Shaping an antibody Fv against a Fundidesulfovibrio glutaredoxin family protein

The chemical problem at this site was to cover exposed hydrophobic groups while accommodating the charges and backbone atoms among them. On this glutaredoxin family protein from Fundidesulfovibrio, leucines, isoleucines, a proline and a phenylalanine lay on loops, helices and a strand, close to arginines and an aspartate. Every structure and binding outcome here was computed, not measured.

Target: MSKSVKVYALSTCIHCKHCKEYLDQRGQEYDCVYVDRLAGEERNQVLSEIRKVNPGLSFPTVLVDSTVIIGFNKEELDKALEA

Starting Fv: VH: EVQLVESGGGLVQPGGSLRLSCAASGFTLRDYQIHWVRQAPGKGLEWVASIILLLDLTYYADSVKGRFTISADTSKNTAYLQMNSLRAEDTAVYYCARMSLYYSGNYGFYWGQGTLVTVSS VL: DIQMTQSPSSLSASVGDRVTITCRASQSFSYLFAWYQQKPGKAPKLLIYSATTLQSGVPSRFSGSRSGTDFTLTISSLQPEDFATYYCQQYFFGIWTFGQGTKVEIK

Predicted structure:
Amino acid sequence: MSKSVKVYALSTCIHCKHCKEYLDQRGQEYDCVYVDRLAGEERNQVLSEIRKVNPGLSFPTVLVDSTVIIGFNKEELDKALEA
Amino acid sequence: EVQLVESGGGLVQPGGSLRLSCAASGFTLRDYQIHWVRQAPGKGLEWVASIILLLDLTYYADSVKGRFTISADTSKNTAYLQMNSLRAEDTAVYYCARMSLYYSGNYGFYWGQGTLVTVSS
Amino acid sequence: DIQMTQSPSSLSASVGDRVTITCRASQSFSYLFAWYQQKPGKAPKLLIYSATTLQSGVPSRFSGSRSGTDFTLTISSLQPEDFATYYCQQYFFGIWTFGQGTKVEIK
């Protein structure tokens, strides 16, 4: 079955851009949330969600189903997508 | 070259106020977490406050909450710590430090050399 | 509510000795853990980040390890320049916590 992929990103983050480009090259569908484009309670709620899985709250934070990948890590991303 | 330069330390009476500056060069403040950490004479490191401009977030240690305010001026690439209602136990060297918002190697940790604040009658 | 207990508070050792310093965290994530060296009058210097990763330019005699919530800094063969105070740190987003410090004195 296809993997559920979510990318938490910052719009100014080059590593986030590279991560998205790689997923595009792979033909992988994903949801991307640009946290710096959110405001107020909505941003706080999203930050709280990210903190549950990545208390360092660094960007990008990538979820492949239940697997958390911190940063753009091609090897970890490939492993999670192929598992 | 990355630099963080603290300034504004000095002698102040209890109950007084002081504003510290942390001037950054070699990087854009907006892309980092900026932290203040203090060290009382002969004592350990104590985290004080942080600001993350990109996300409109500030955090404070309980010991300073309500008395200290962290802020920044992006046009000057400088962070500030406004310290009010100062107490003798606030006497310390105050360091400015950064940590990256992005996962990359050592998280971009960098520390300034500190500025001394003395709160004494 | 993160607490870090660092031990010992001080120790004396001879050049060439193996030195270990331990930090017990009430909560821990290994990728959010660092060790620092601080000499008098100087800012802290990063030695280890992500619990086990040696910072560039730091001698290989320094190493970090983790067992559950216990983190250890090891100096395999103490040198005269290693006389300093050492701190552990946990660096959650926006909020940092430091151990109380360990002063390493050379006999």
């Amino acid at each position: 079955m296809s993997k559920s992929v979510k990318v938490y990103a910052l719009s100014t983050c080059i590593h986030c851009k590279h991560c998205k480009e790689y997923l595009d090259q792979r033909g992988q569908e994903y949801d991307c949330v640009y946290v710096d484009r959110l405001a107020g309670e909505e941003r706080n709620q999203v930050l709280s969600e990210i903190r549950k899985v990545n208390p360092g709250l660094s960007f990008p934070t990538v979820l492949v189903d239940s697997t958390v990948i911190i940063g753009f890590n091609k090897e970890e991303l490939d492993k999670a997508l192929e598992a | 070259e990355v630099q963080l330069v603290e300034s504004g330390g000095g002698l102040v009476q209890p109950g007084g106020s002081l504003r510290l500056s942390c001037a950054a060069s070699g990087f854009t403040l907006r892309d980092y977490q900026i932290h203040w950490v203090r060290q009382a004479p002969g004592k350990g490191l104590e985290w004080v406050a942080s600001i993350i401009l990109l996300l409109d977030l500030t955090y404070y240690a309980d010991s300073v909450k309500g008395r200290f305010t962290i802020s920044a001026d992006t046009s000057k690439n400088t962070a500030y710590l406004q310290m009010n209602s100062l107490r003798a136990e606030d006497t310390a060297v105050y360091y400015c430090a950064r940590m990256s918002l992005y996962y990359s190697g050592n998280y971009g940790f960098y520390w300034g050399q500190g500025t001394l604040v003395t709160v004494s009658s | 509510d993160i607490q870090m207990t660092q031990s010992p508070s001080s120790l004396s050792a001879s050049v060439g000795d193996r030195v270990t310093i331990t930090c017990r965290a009430s909560q821990s994530f290994s990728y959010l853990f660092a060790w620092y060296q601080q000499k008098p009058g100087k800012a802290p210097k990063l030695l280890i980040y992500s619990a086990t990763t040696l910072q560039s330019g730091v001698p290989s005699r320094f190493s970090g390890s983790r067992s559950g919530t216990d983190f250890t800094l090891t100096i395999s063969s103490l040198q005269p320049e290693d006389f300093a105070t050492y701190y552990c740190q946990q660096y959650f987003f926006g909020i940092w916590t430091f151990g109380q410090g360990t002063k390493v004195e050379i006999k």

Numbering runs sequentially along each chain rather than following an antibody scheme. Each candidate was a single mutation of the incumbent, the best design up to that point.

The first candidate was heavy L55V in CDR-H2, where the leucine lay against the target's Val35 and Asp36 and made a backbone hydrogen bond to Arg43. The mutant was expected to bind far less avidly than the incumbent. It had no reliable pose, but the shorter, beta-branched valine may have covered too little hydrophobic surface.

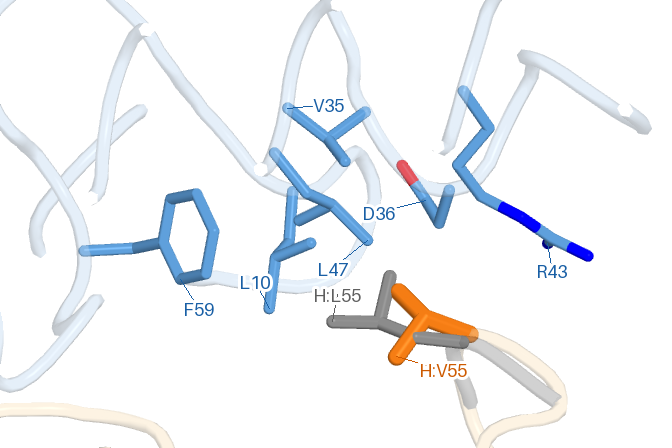
Heavy L55V near target Val35, Asp36 and Arg43, with the old side chain gray, the new one orange and target residues blue. Each close-up shows one of several predicted models, with close polar atoms joined by dashes; the discussion ignores those that don't recur across predictions.

Heavy D31Y changed a CDR-H1 aspartate that only grazed the target's Thr12. In this model, the mutation appeared to leave the Fv worse at binding. No dependable pose emerged, and so faint an original contact did not explain the loss.

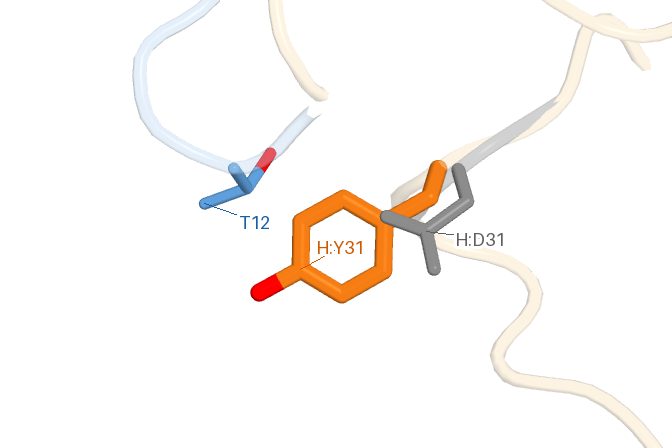
Heavy D31Y beside target Thr12.

Heavy L55R returned to the leucine on the target's Val35 and Asp36. Next to the incumbent, this variant was predicted to bind far worse. Its pose was uncertain, though a positive charge plausibly suited neither the hydrophobic surface nor the nearby Arg43. Together with valine, it suggested a need for both size and nonpolar character.

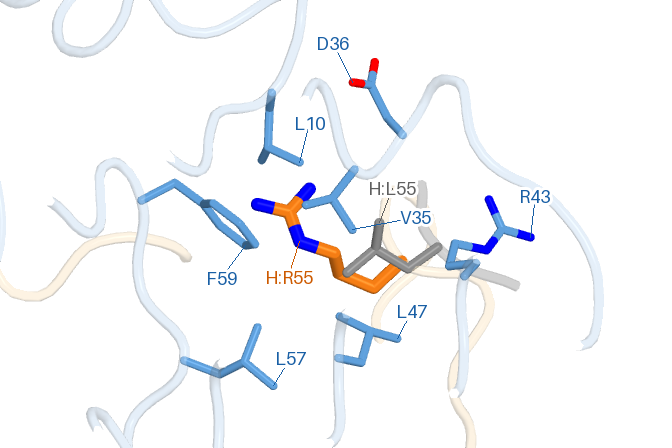
Heavy L55R laid onto the earlier design's pose, near target Val35, Asp36 and Arg43.

Heavy L101R altered CDR-H3, where the leucine touched the target's Leu10 and shared a backbone hydrogen bond with Phe59. The mutant was expected to bind far less avidly than the incumbent, and it could not be placed with confidence. Burying a charge where the two backbones met was probably costly.

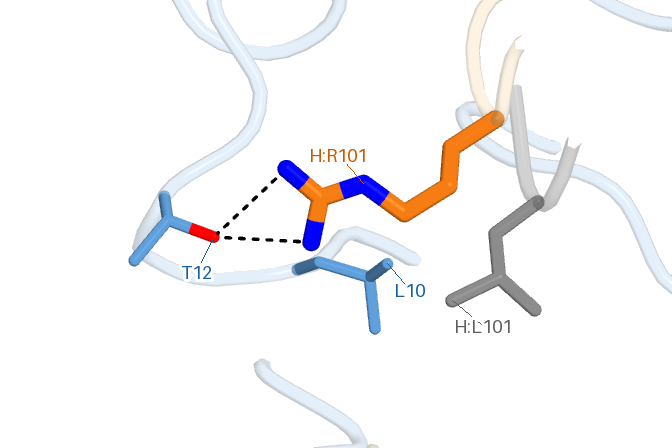
Heavy L101R with target Leu10 and Thr12.

Light Y31N replaced a CDR-L1 tyrosine that hydrogen bonded to the target's Asn54 and rested on Ile70. In the model, this left the Fv a poorer binder, without a trustworthy pose. Asparagine could still form hydrogen bonds, but presumably lacked the ring's reach and nonpolar face.

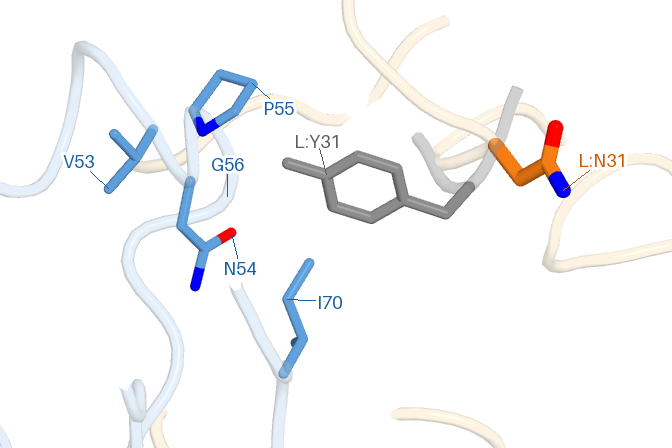
Light Y31N near target Asn54 and Ile70.

Heavy Y103D changed a CDR-H3 tyrosine that lay over the target's Ile70 and Gly71 and paired its backbone with Phe59. Against the incumbent, the variant was predicted to bind worse. The pose was unresolved, but a short carboxylate seemed a poor cover for isoleucine and glycine, which a flat ring could shield from water.

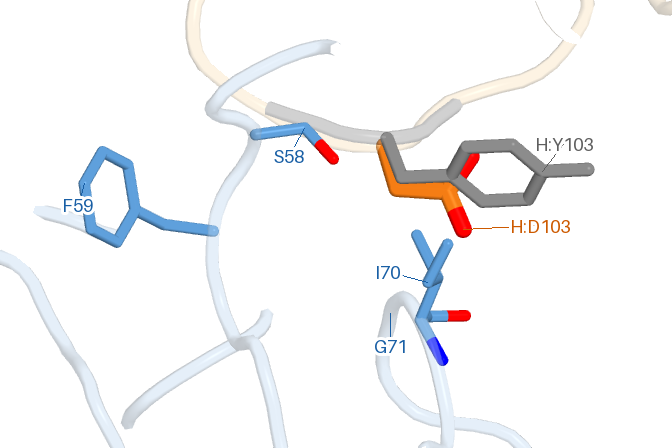
Heavy Y103D with target Phe59, Ile70 and Gly71.

Heavy Y102S changed the neighboring tyrosine, which pressed on the target's Leu10 and Cys13 and hydrogen bonded to Thr12. The mutant was expected to bind more avidly, and it became the incumbent. Serine only brushed Cys13, Ile14, His15 and Phe59, so its own contacts did not account for the gain. Perhaps the bulky ring had kept CDR-H3 from settling against the target.

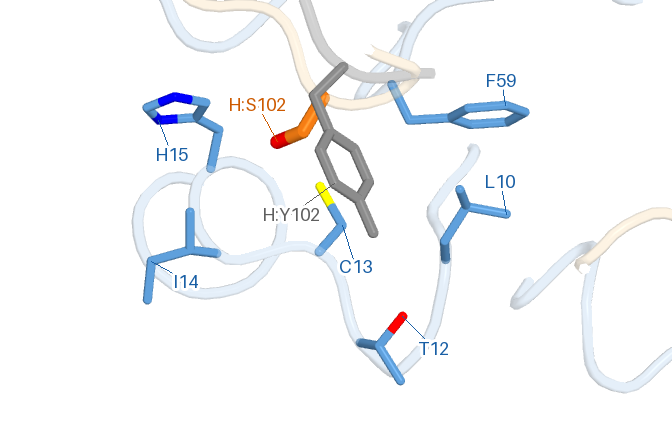
Heavy Y102S among target Leu10, Thr12, Cys13 and His15.

Heavy L55F came next, at a leucine that in the new incumbent contacted the target's Val35, Asp36, Leu57 and Phe59. In this model, it appeared to improve binding, and it was carried forward. The ring nestled among Leu10, Val35, Leu47 and Phe59, with a backbone hydrogen bond to Arg43. Heavy Asp31 lost a hydrogen bond to Thr12, and heavy Asp56 stopped packing against Arg43. Better filling of a hydrophobic pocket likely outweighed those losses, consistent with the poor showing of smaller valine and charged arginine.

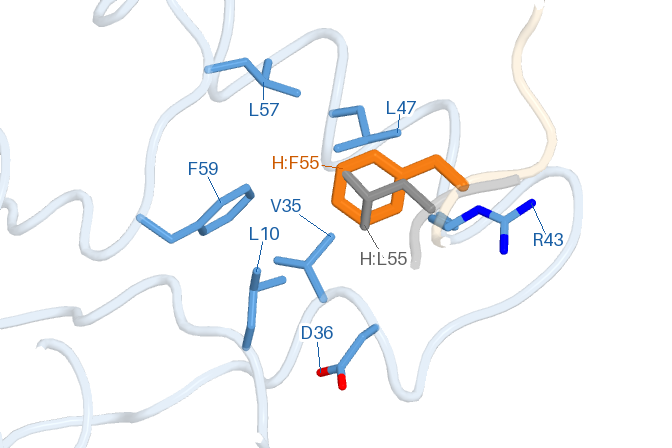
Heavy L55F among target Leu10, Val35, Leu47 and Phe59.

Light F92L altered a CDR-L3 phenylalanine resting on the target's Pro55. The variant was predicted to bind about as well as the incumbent, which stayed. Leucine scarcely reached Pro55, but light Phe29 moved into contact with it, possibly making up the difference.

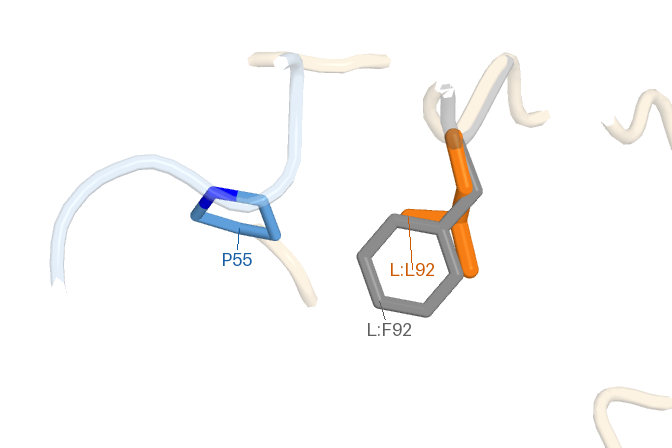
Light F92L beside target Pro55.

Heavy S104G removed a CDR-H3 side chain that sat against the target's His15. The mutant was expected to bind less avidly than the incumbent. Glycine made only glancing contact with His15, although heavy Leu54 gained a backbone hydrogen bond to Arg43 and light Phe29 met Pro55. The lost packing, or a floppier loop, may have cost more than these returned.

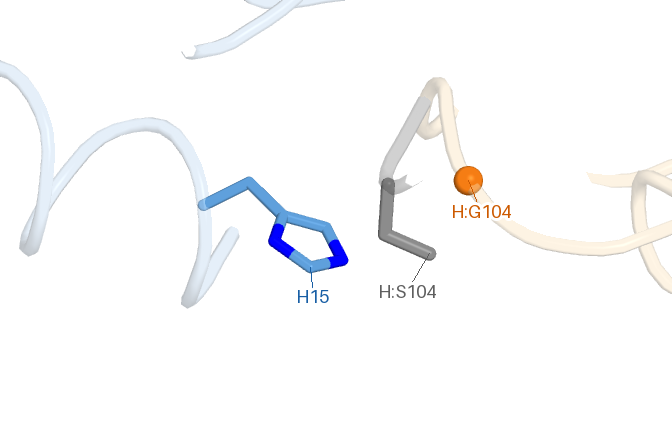
Heavy S104G beside target His15.

Light L32T changed a CDR-L1 leucine that covered the target's Pro55 and Gly56. In the model, the Fv came out better at binding, and this became the incumbent. Threonine kept Pro55, while both it and light Phe93 were off Gly56. Across the interface, heavy Phe55 and Leu101 now packed on the target's Leu57, and heavy Leu54 gained a backbone hydrogen bond to Arg43. The smaller residue may have let the whole Fv seat more closely.

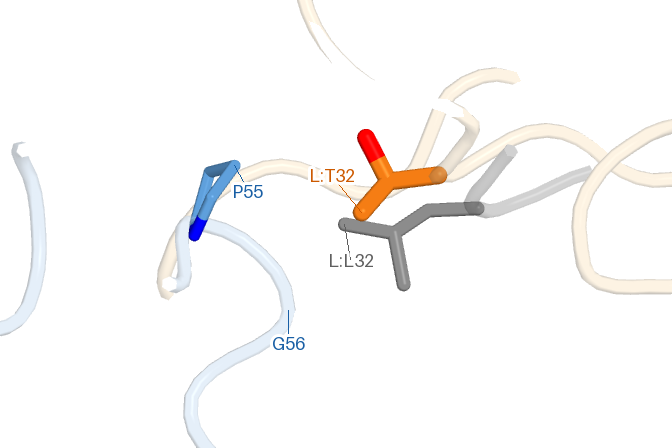
Light L32T with target Pro55 and Gly56.

Light F92Y added a hydroxyl to a ring that by then touched the target's Arg51 and Pro55. Next to the incumbent, the variant was predicted to bind about equally well and was not kept. Tyrosine retained both contacts and hydrogen bonded to Arg51, perhaps merely replacing a bond to water. As with leucine, the position seemed tolerant.

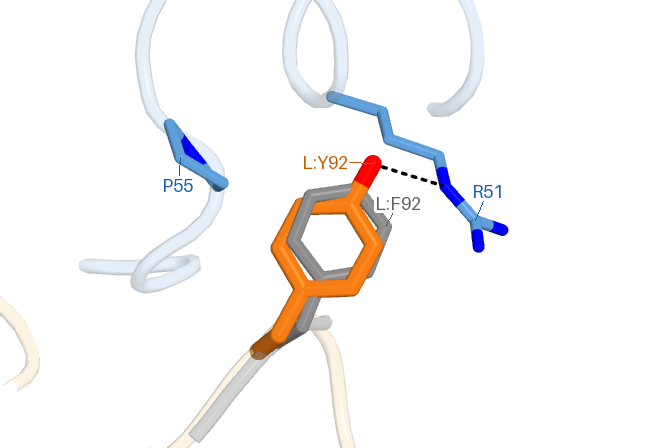
Light F92Y with target Arg51 and Pro55.

Light Y91N replaced a CDR-L3 tyrosine that hardly touched the target's Pro55. The mutant was expected to bind much as the incumbent did, and it was set aside. Asparagine hydrogen bonded to the backbone of Gly56, and light Tyr31 gained contact with Ile70. The cost of stripping water from the amide may have canceled these gains.

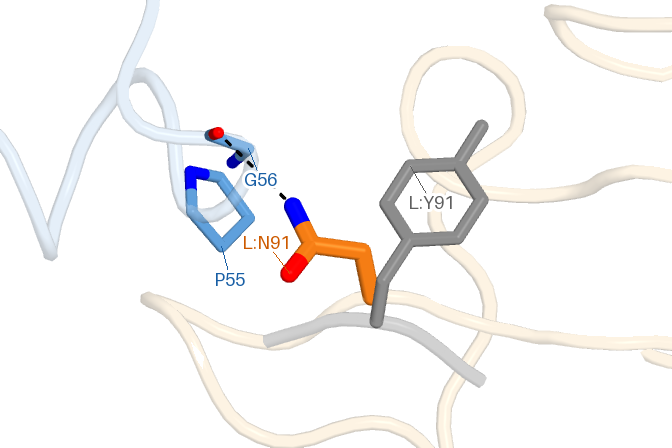
Light Y91N with target Pro55 and Gly56.

Heavy L57M changed a CDR-H2 leucine in only faint contact with the target's Leu47. In this model, it appeared to leave the Fv far worse at binding. Methionine did pack on Leu47, but heavy Asp56 lost its salt bridge to Arg43, heavy Leu54 lost its backbone bond to the same arginine, and heavy Phe55 came off the target's Leu57. The longer side chain seemed to win a local contact by dislodging its own loop.

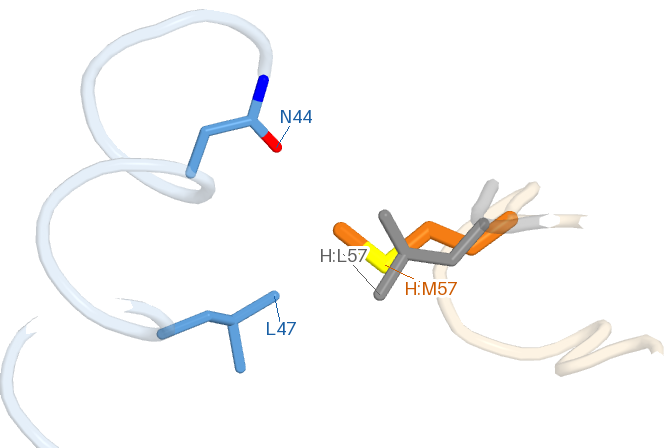
Heavy L57M near target Asn44 and Leu47.

Light F93L altered a CDR-L3 phenylalanine set among the target's Leu47, Ile50, Arg51, Pro55 and Leu57, with its backbone hydrogen bonded to that of Pro55. Against the incumbent, the variant was predicted to bind far worse. Leucine kept the backbone bond but packed only on Arg51. Light Phe92 also lost Arg51, while heavy Tyr59 gained a hydrogen bond to it. Leucine was probably too small to fill the hollow that the ring had occupied.

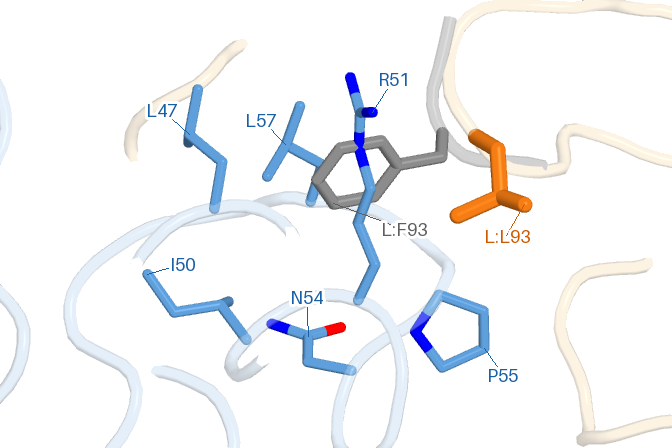
Light F93L among target Leu47, Ile50, Arg51, Pro55 and Leu57.

Heavy L54A trimmed a CDR-H2 leucine that lay on the target's Leu10 and Asp36 and bonded to Arg43 through its backbone. The mutant was expected to bind about as avidly as the incumbent, which was retained. Alanine just skimmed Asp36 and Arg43, but heavy Phe55 picked up Asp36, heavy Leu101 picked up Leu10, and heavy Asp31 regained its hydrogen bond to Thr12. The neighbors apparently compensated.

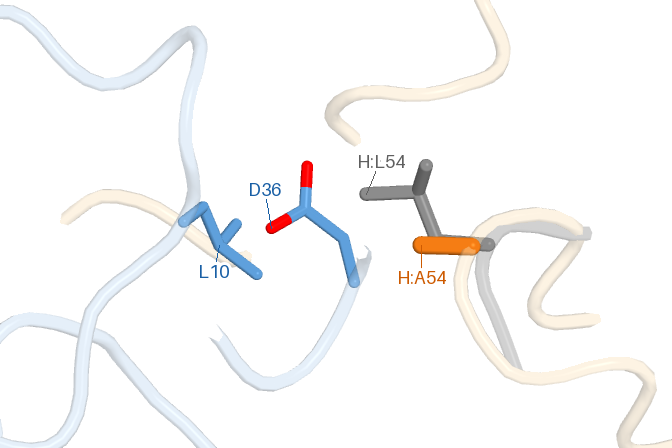
Heavy L54A with target Leu10 and Asp36.

The best design overall carried heavy Y102S, heavy L55F and light L32T. It had a confidently modelled interface and was predicted to bind far better than the starting Fv.

Final Fv: VH: EVQLVESGGGLVQPGGSLRLSCAASGFTLRDYQIHWVRQAPGKGLEWVASIILLFDLTYYADSVKGRFTISADTSKNTAYLQMNSLRAEDTAVYYCARMSLSYSGNYGFYWGQGTLVTVSS VL: DIQMTQSPSSLSASVGDRVTITCRASQSFSYTFAWYQQKPGKAPKLLIYSATTLQSGVPSRFSGSRSGTDFTLTISSLQPEDFATYYCQQYFFGIWTFGQGTKVEIK

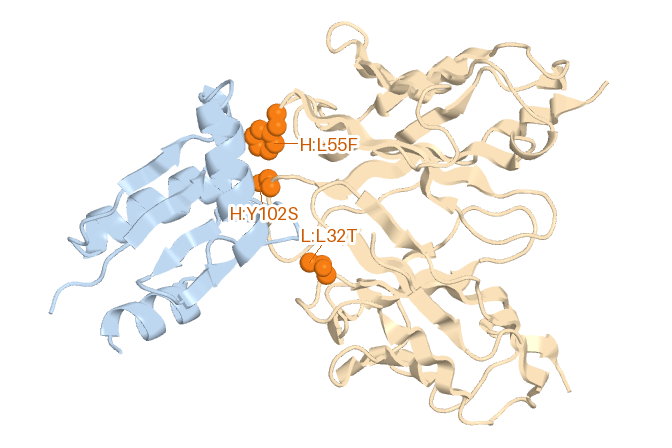
The final complex, with the target pale blue, the Fv pale orange and side chains that differ from the start as orange spheres.

For this target, the predictions favored a large aromatic residue in each of two hydrophobic pockets: heavy Phe55 among the target's Leu10, Val35, Leu47, Leu57 and Phe59, and light Phe93 among Leu47, Ile50, Pro55 and Leu57. They favored nonpolar heavy Leu101 and aromatic heavy Tyr103, both pairing their backbones with the target's Phe59, with the tyrosine covering Ile70 and Gly71. Heavy Asp56 supplied a salt bridge to Arg43, though it was never mutated itself. Small polar residues suited heavy 102 and light 32, serine beat glycine at heavy 104, and tyrosine beat asparagine at light 31. Heavy 54 and light 91 and 92 tolerated the changes tried.

The predictions argued against shrinking either pocket residue, against arginine at heavy 55 or 101, and against aspartate at heavy 103, tyrosine at heavy 31 or methionine at heavy 57. An added hydrogen bond or contact was not enough by itself, and the favored designs kept both pockets filled and CDR-H2 seated against the target's Arg43.